# Fitting a nanobody to a DUF86 protein

How can a binder cover an oily surface that has charges embedded in it? This mostly helical site on a bacterial DUF86 domain-containing protein mixed aromatic and aliphatic side chains with aspartates, which are costly to bury without a partner. All structures and outcomes here were model predictions, untested by experiment.

Target sequence: MQLNVDKLLLDVVSACEDMLAFHEGITFDAFLQDKMLQLATERQFEIIGEAIARLSRIDDVRLQKNIPEYRNIIGFRNVIAHGYDVIDQAVLWDFAAHKVPDLLVRVKSYN

Starting nanobody: DVQLQASGGGSVQAGGSLRLSCVASQNIEDFFSMGWYRQVPGSQRERVALILPYLTDYAGSVEGRFTISRDNAKNSIYLQMNNLKPEDSAVYYCRALAPGIYWGQGTQVTVSS

Modelled complex:
């Protein structure tokens, strides 16, 4: 049970760290022009959301305490996964630039 | 689910102004984004303006003329449209992106030359 929690937390850490590396030095305008980066960003949010969804089924109490916005994280993954071609790239950028760094800190200090 | 009520459309002469309003049935601080889109018959909806926690973004054709804003206390967003042109004529839609995509009813904007 604890190993399953540790694995899911590691999956989130790895996806967040990859996201930060992908976006290093990238401006909003550059992001809007880079389709491959946009798709990679979507994929990382899907990985994060799936891991958080699985974590919510086995470690709900600590998840709520450490990451109170976790339902929004799962919800965002669901929006991406349903193939909505109308998801604005500005939303992906904003979340990658401002939400992912905070999430990484909380997951690393998960207790 | 989320209900969105858009209003403020109408007819104006070129150079005029209109202010669109969109009221949500829930606390908009929990949404991923909100924005305004427009559509003319036979075309796809196009993004006009988007508001997020840390960013506003505008279509190039409206930048400098339109301003999106948010009032969390009233669960509302607004679109102030200045210096309107005939090409701004369209049905305008409010959209919320939350754990889903929600659209308001369209409000017609007609700009006559």
């Amino acid at each position: 049970m604890q190993l399953n929690v540790d694995k899911l937390l590691l999956d989130v850490v790895s996806a967040c760290e990859d996201m930060l590396a992908f976006h290093e030095g990238i401006t909003f305008d550059a992001f809007l022009q880079d389709k491959m980066l946009q798709l990679a960003t979507e994929r990382q949010f899907e990985i994060i959301g799936e891991a958080i969804a699985r974590l919510s089924r086995i470690d709900d109490v600590r998840l709520q305490k450490n990451i109170p916005e976790y339902r929004n994280i799962i919800g965002f993954r669901n929006v991406i996964a349903h193939g909505y071609d109308v998801i604005d790239q500005a939303v992906l950028w904003d979340f990658a630039a401002h939400k992912v760094p905070d999430l990484l800190v909380r997951v690393k200090s998960y207790n | 689910d989320v209900q969105l009520q858009a209003s403020g459309g109408g007819s104006v002469q070129a150079g005029g102004s209109l202010r669109l309003s969109c009221v949500a049935s829930q606390n908009i601080e929990d949404f991923f984004s909100m924005g305004w889109y427009r559509q003319v018959p036979g075309s796809q909806r196009e993004r006009v303006a988007l508001i997020l926690p840390y960013l506003t973004d505008y279509a190039g054709s409206v930048e400098g003329r339109f301003t999106i804003s948010r009032d969390n206390a009233k669960n509302s967003i607004y679109l102030q449209m200045n210096n309107l042109k005939p090409e701004d004529s369209a049905v305008y839609y409010c959209r919320a992106l939350a754990p889903g995509i929600y659209w308001g009813q369209g409000t017609q904007v007609t700009v006559s030359s």

Numbering ran sequentially along each chain rather than by an antibody scheme. Each mutant carried replacements in the binder and was compared with the parent sequence, the best design so far, which changed only where stated.

## 1. L52K and L97W

In CDR2, L52 rested against target A90, V91 and D94, while L97 in CDR3 met target V79 and V91. According to the model, L52K with L97W likely diminished binding. No reliable pose emerged. A charge beside nonpolar residues or an oversized ring could have been responsible.

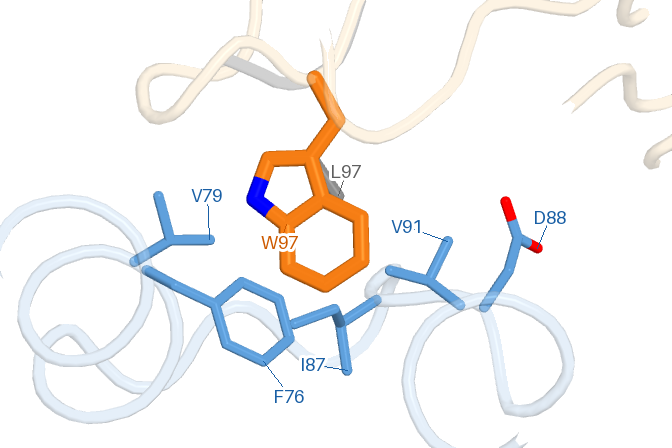
L97W overlaid on the parent's pose near target V79 and V91, with the old side chain gray, the new one orange and target residues blue. Dashes in these pictures mark polar contacts in a single prediction; a bond that most other predictions lack is treated as absent in the text.

## 2. F32V, D57E and G100L

F32 in CDR1 lay against target N72, G75, F76 and F95, D57 touched target F28, and G100 grazed target V79. F32V, D57E and G100L yielded a looser predicted binder. The model could not place it confidently, perhaps because valine could not fill the ring's space.

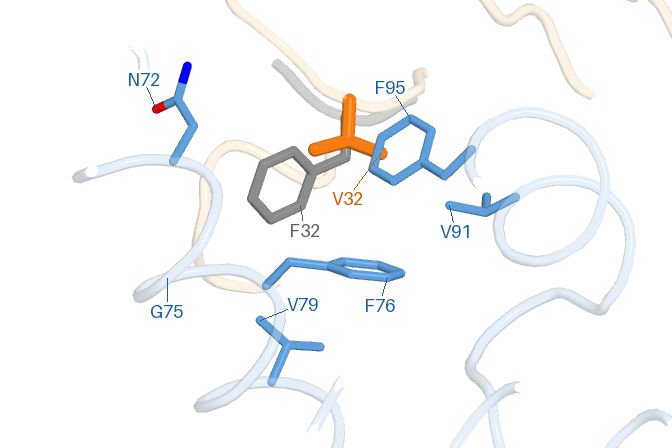
F32V overlaid on the parent's pose near target N72, G75, F76 and F95.

## 3. L55M and P99E

L55 in CDR2 contacted target F28 and A90, and P99 in CDR3 skimmed target G75 and V79. With L55M and P99E, predicted binding came out stronger, and this became the parent sequence.

M55 spanned target F28 and D94, while E99 hardly engaged. Binder P53 gained contact with target F95, and binder Y54 met target K99 and made a backbone hydrogen bond to D94. Flexible methionine may have let CDR2 settle closer.

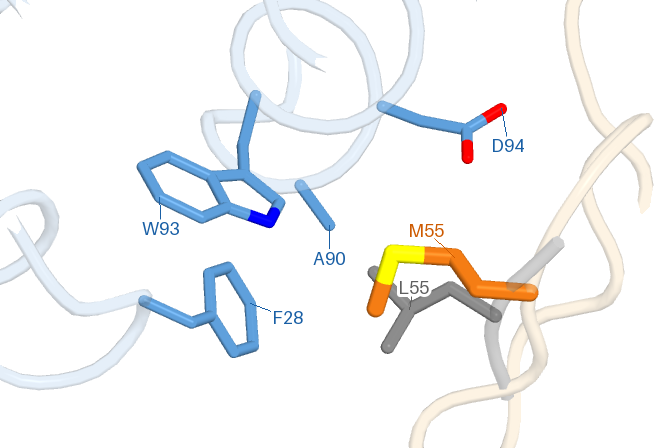
L55M beside target F28, A90, W93 and D94.

## 4. F32Y, L52A and D57E

F32 now touched target G75, F76, V79 and F95. L52 met target A90, V91 and D94, and D57 met target F28. F32Y, L52A and D57E made a likely better binder, the new parent sequence.

Y32 stayed among the target's rings and hydrogen-bonded to the backbone at N72 and F76. A52 touched only D94, E57 kept F28, and binder M55 added target A90 and a backbone hydrogen bond to D94. Tyrosine's hydroxyl plausibly anchored CDR1 while alanine made room, though neither was tried alone.

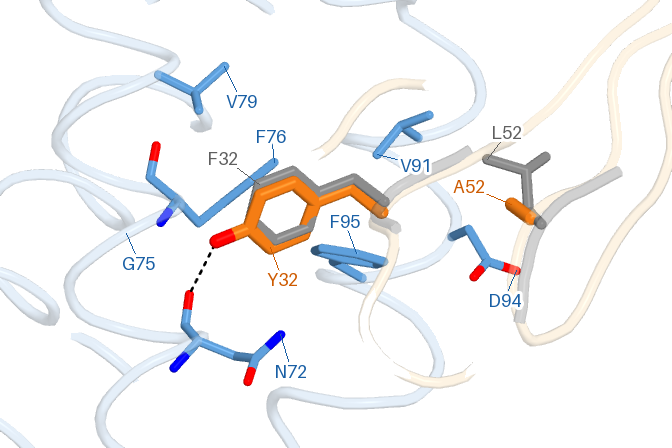
F32Y and L52A near target N72, F76, D94 and F95.

## 5. D30T and L50F

The backbone of D30 hydrogen-bonded to target N72, and L50 leaned on target D88. The D30T, L50F mutant was predicted to be less able to bind.

T30 kept the bond, and F50 added target A90 and V91. However, binder R95 lost its salt bridge to target D88, and binder P53 lost target K99. The larger ring may have disturbed the charge pairing.

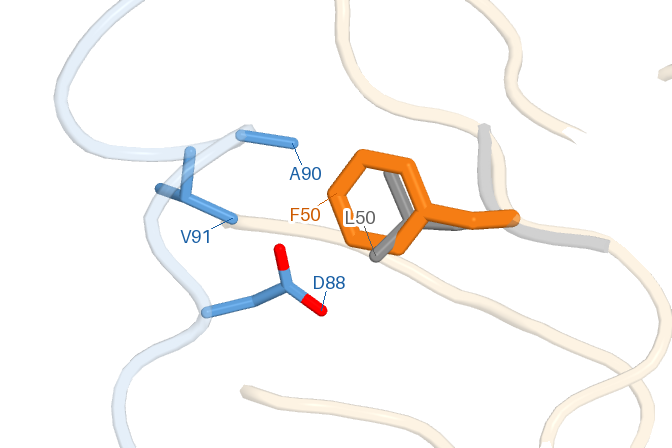
L50F beside target D88, A90 and V91.

## 6. S33R, A52G and I101T

S33 brushed target D88 and V91, A52 touched target D94, and I101 met target V86. By the model's account, S33R, A52G and I101T likely diminished binding greatly. There was no dependable pose. Arginine may have been too large, while the other replacements gave up nonpolar surface.

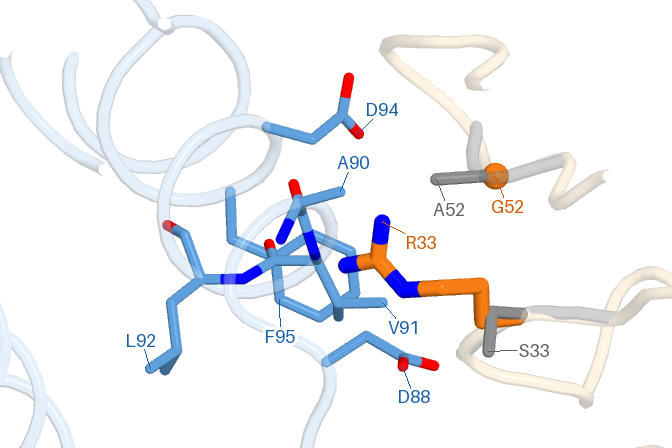
S33R and A52G overlaid on the parent's pose near target D88, V91 and D94.

## 7. S33R and Y54W

S33 sat just within reach of target D88 and V91, while Y54 covered target D94, H98 and K99. S33R with Y54W yielded a much looser predicted binder, again without a convincing pose. The repeat cast suspicion on arginine at 33, although tryptophan could also have crowded the site.

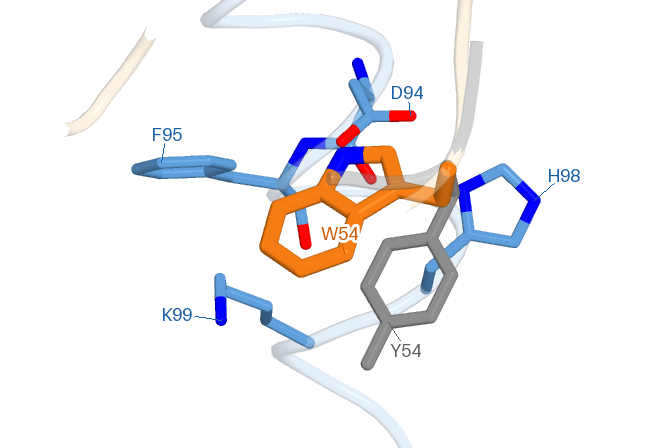
Y54W overlaid on the parent's pose near target D94, H98 and K99.

## 8. L50R and A52K

L50 and A52 touched target D88 and D94, respectively. With L50R and A52K, computed binding came out far weaker, and the pose was uncertain. Positive charges near aspartates looked attractive, but these long side chains probably lacked room.

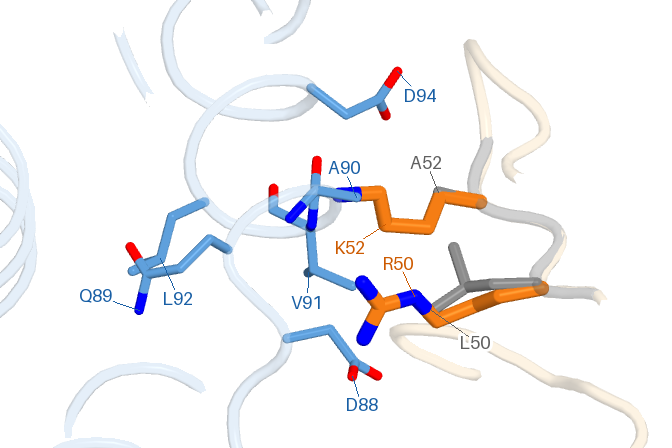
L50R and A52K overlaid on the parent's pose near target D88, V91 and D94.

## 9. D30N and Y54H

D30 and Y54 made backbone hydrogen bonds to target N72 and D94, respectively, and the tyrosine also lay against D94, H98 and K99. D30N with Y54H gave a likely better binder, which became the parent sequence.

Both bonds survived, and H54 added a side-chain hydrogen bond to D94. Contacts with target K99 disappeared, as did binder M55's backbone bond. Giving the aspartate a polar partner may have outweighed those losses, though removing the charge at 30 could also have helped.

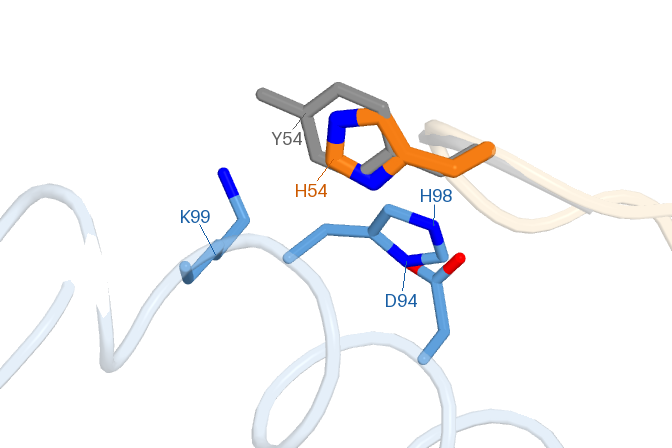
Y54H beside target D94, H98 and K99.

## 10. Y32W, P53I and L97P

Y32 bonded to the target backbone at N72 and F76, P53 touched target F95, and L97 grazed target V79 and I87. The Y32W, P53I, L97P mutant was expected to be far less able to bind. No trustworthy pose formed. Tryptophan lacked the hydroxyl, and removing one proline while adding another may have reshaped the loops.

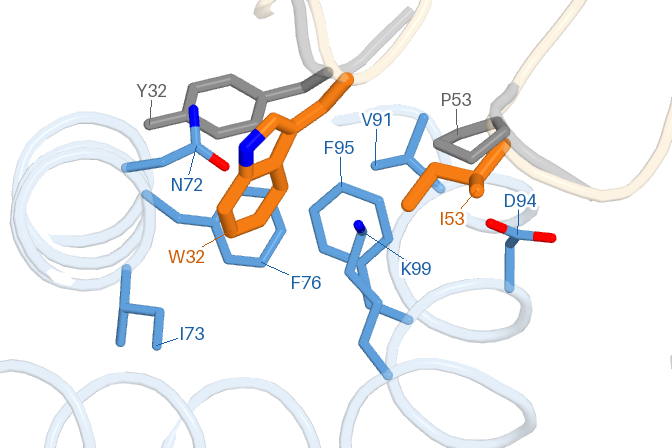
Y32W and P53I overlaid on the parent's pose near target N72, F76 and F95.

## 11. Y32F and S33G

Y32 combined ring packing with hydrogen bonds to target N72 and F76, while S33 lightly touched target D88 and V91. In the model, Y32F with S33G likely diminished binding sharply.

F32 still nestled against target N72, I73, F76 and F95 but made neither bond, and G33 had no lasting contact. This suggested that the hydroxyl mattered, although glycine might also have loosened CDR1.

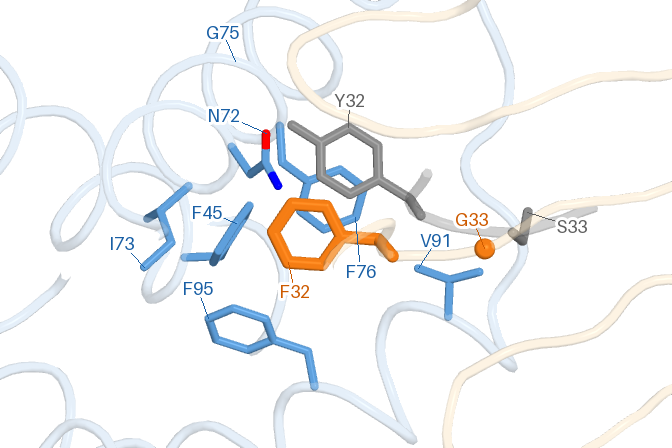
Y32F and S33G near target N72, F76, V91 and F95.

## 12. H54F and E57I

H54 hydrogen-bonded to target D94 through both backbone and side chain, and E57 touched target F28. H54F with E57I yielded a looser predicted binder.

F54 reached target K99 and I57 added target A90, but the side-chain bond to D94 was gone. Extra nonpolar contact apparently did not compensate.

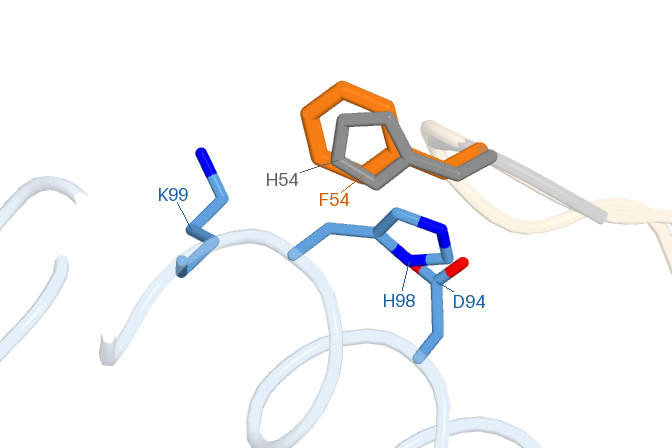
H54F beside target D94, H98 and K99.

## 13. L97V and E99Y

Both CDR3 residues skimmed target V79, and L97 also brushed I87. With L97V and E99Y, predicted binding came out far weaker.

The new side chains made the same faint contacts, while binder Y37 gained a hydrogen bond to target D88 and binder I101 met V79. These contacts did not explain the drop.

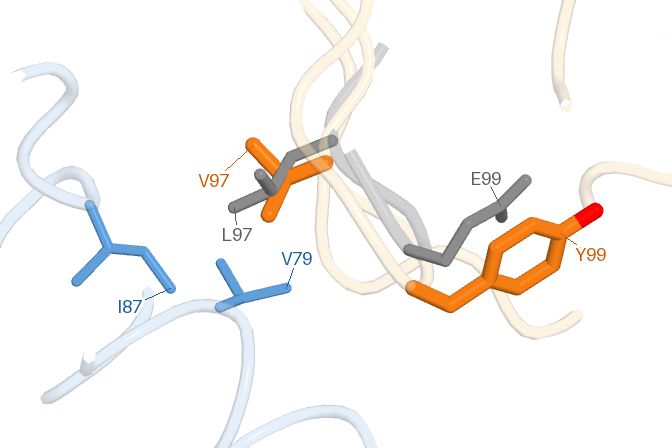
L97V and E99Y near target V79 and I87.

## 14. A52P and R95E

A52 touched target D94, and R95 in CDR3 formed a salt bridge with target D88. A52P with R95E made a likely poorer binder.

P52 added target V91, but E95 found no steady partner. Trading attraction to D88 for a like charge was the probable cost.

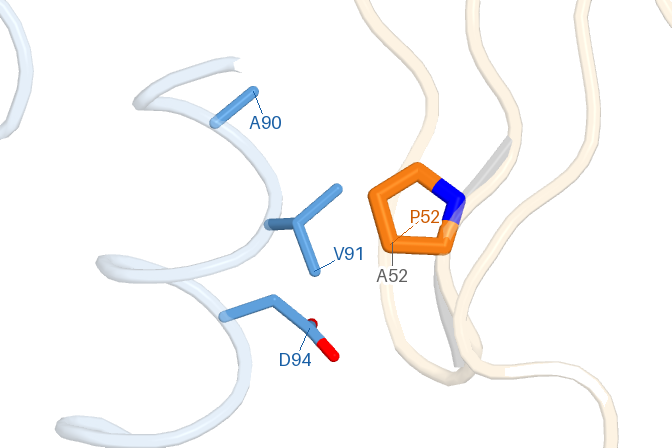
A52P beside target A90, V91 and D94.

## 15. Y32G and S33T

Y32 sat among target N72, G75, F76 and F95, with S33 at the fringe of target D88 and V91. The Y32G, S33T mutant was predicted to be much less able to bind. Its placement was unresolved, plausibly because glycine supplied neither ring nor hydroxyl.

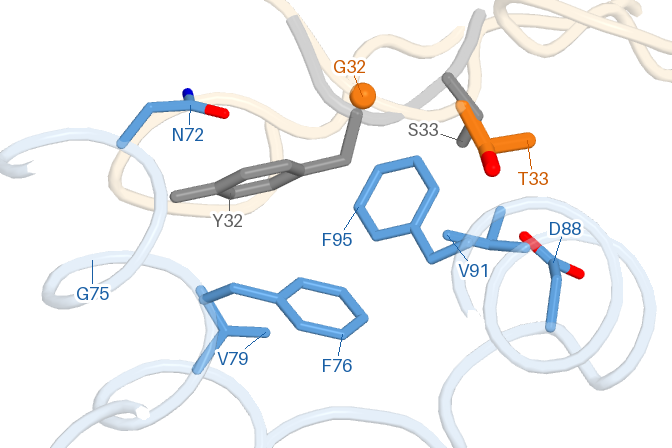
Y32G and S33T overlaid on the parent's pose near target N72, F76, V91 and F95.

## 16. R95N and L97V

R95 paired with target D88, and L97 lightly met target V79 and I87. According to the model, R95N with L97V likely diminished binding greatly.

Neither new residue held a contact, and the pose shifted, costing binder Y32 its bond to target F76. The lost salt bridge was a plausible cause, but L97V had appeared in another large decline and remained suspect.

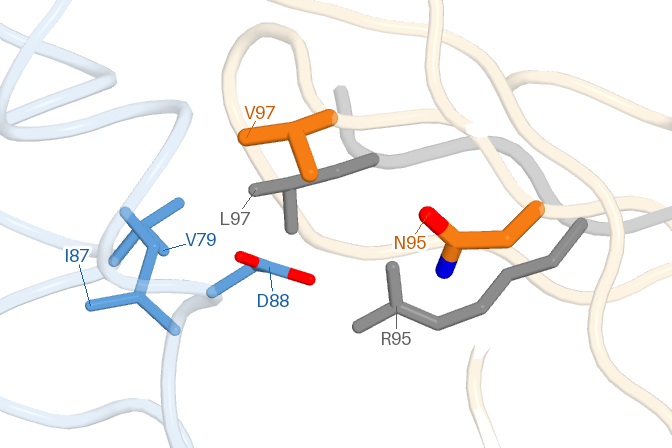
R95N and L97V near target V79, I87 and D88.

## What this target wants

Mutant 9 was the best design overall, with a confidently modelled interface and far better predicted binding than the start. It carried D30N, F32Y, L52A, Y54H, L55M, D57E and P99E.

Final sequence: DVQLQASGGGSVQAGGSLRLSCVASQNIENFYSMGWYRQVPGSQRERVALIAPHMTEYAGSVEGRFTISRDNAKNSIYLQMNNLKPEDSAVYYCRALAEGIYWGQGTQVTVSS

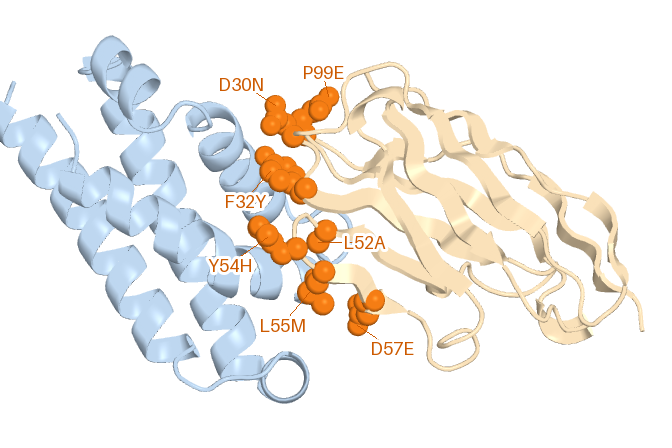
The final complex, with the target pale blue, the binder pale orange and side chains changed from the start as orange spheres.

The predictions favored tyrosine at binder position 32, lying against target F76 and F95 while hydrogen-bonding to the backbone. They also favored partners for both target aspartates: arginines at binder 47 and 95 for D88, and histidine at 54 for D94. Around these, the preferred binder had a small residue at 52, proline at 53 against target F95, and flexible methionine at 55 across target F28, A90 and W93.

Because replacements always came in groups, individual effects remained inferences. Still, the predictions argued against long, positively charged residues at binder 33, 50 and 52, against replacing S33 or L97 merely because their contacts were faint, and against trading a hydrogen bond or salt bridge for more nonpolar contact.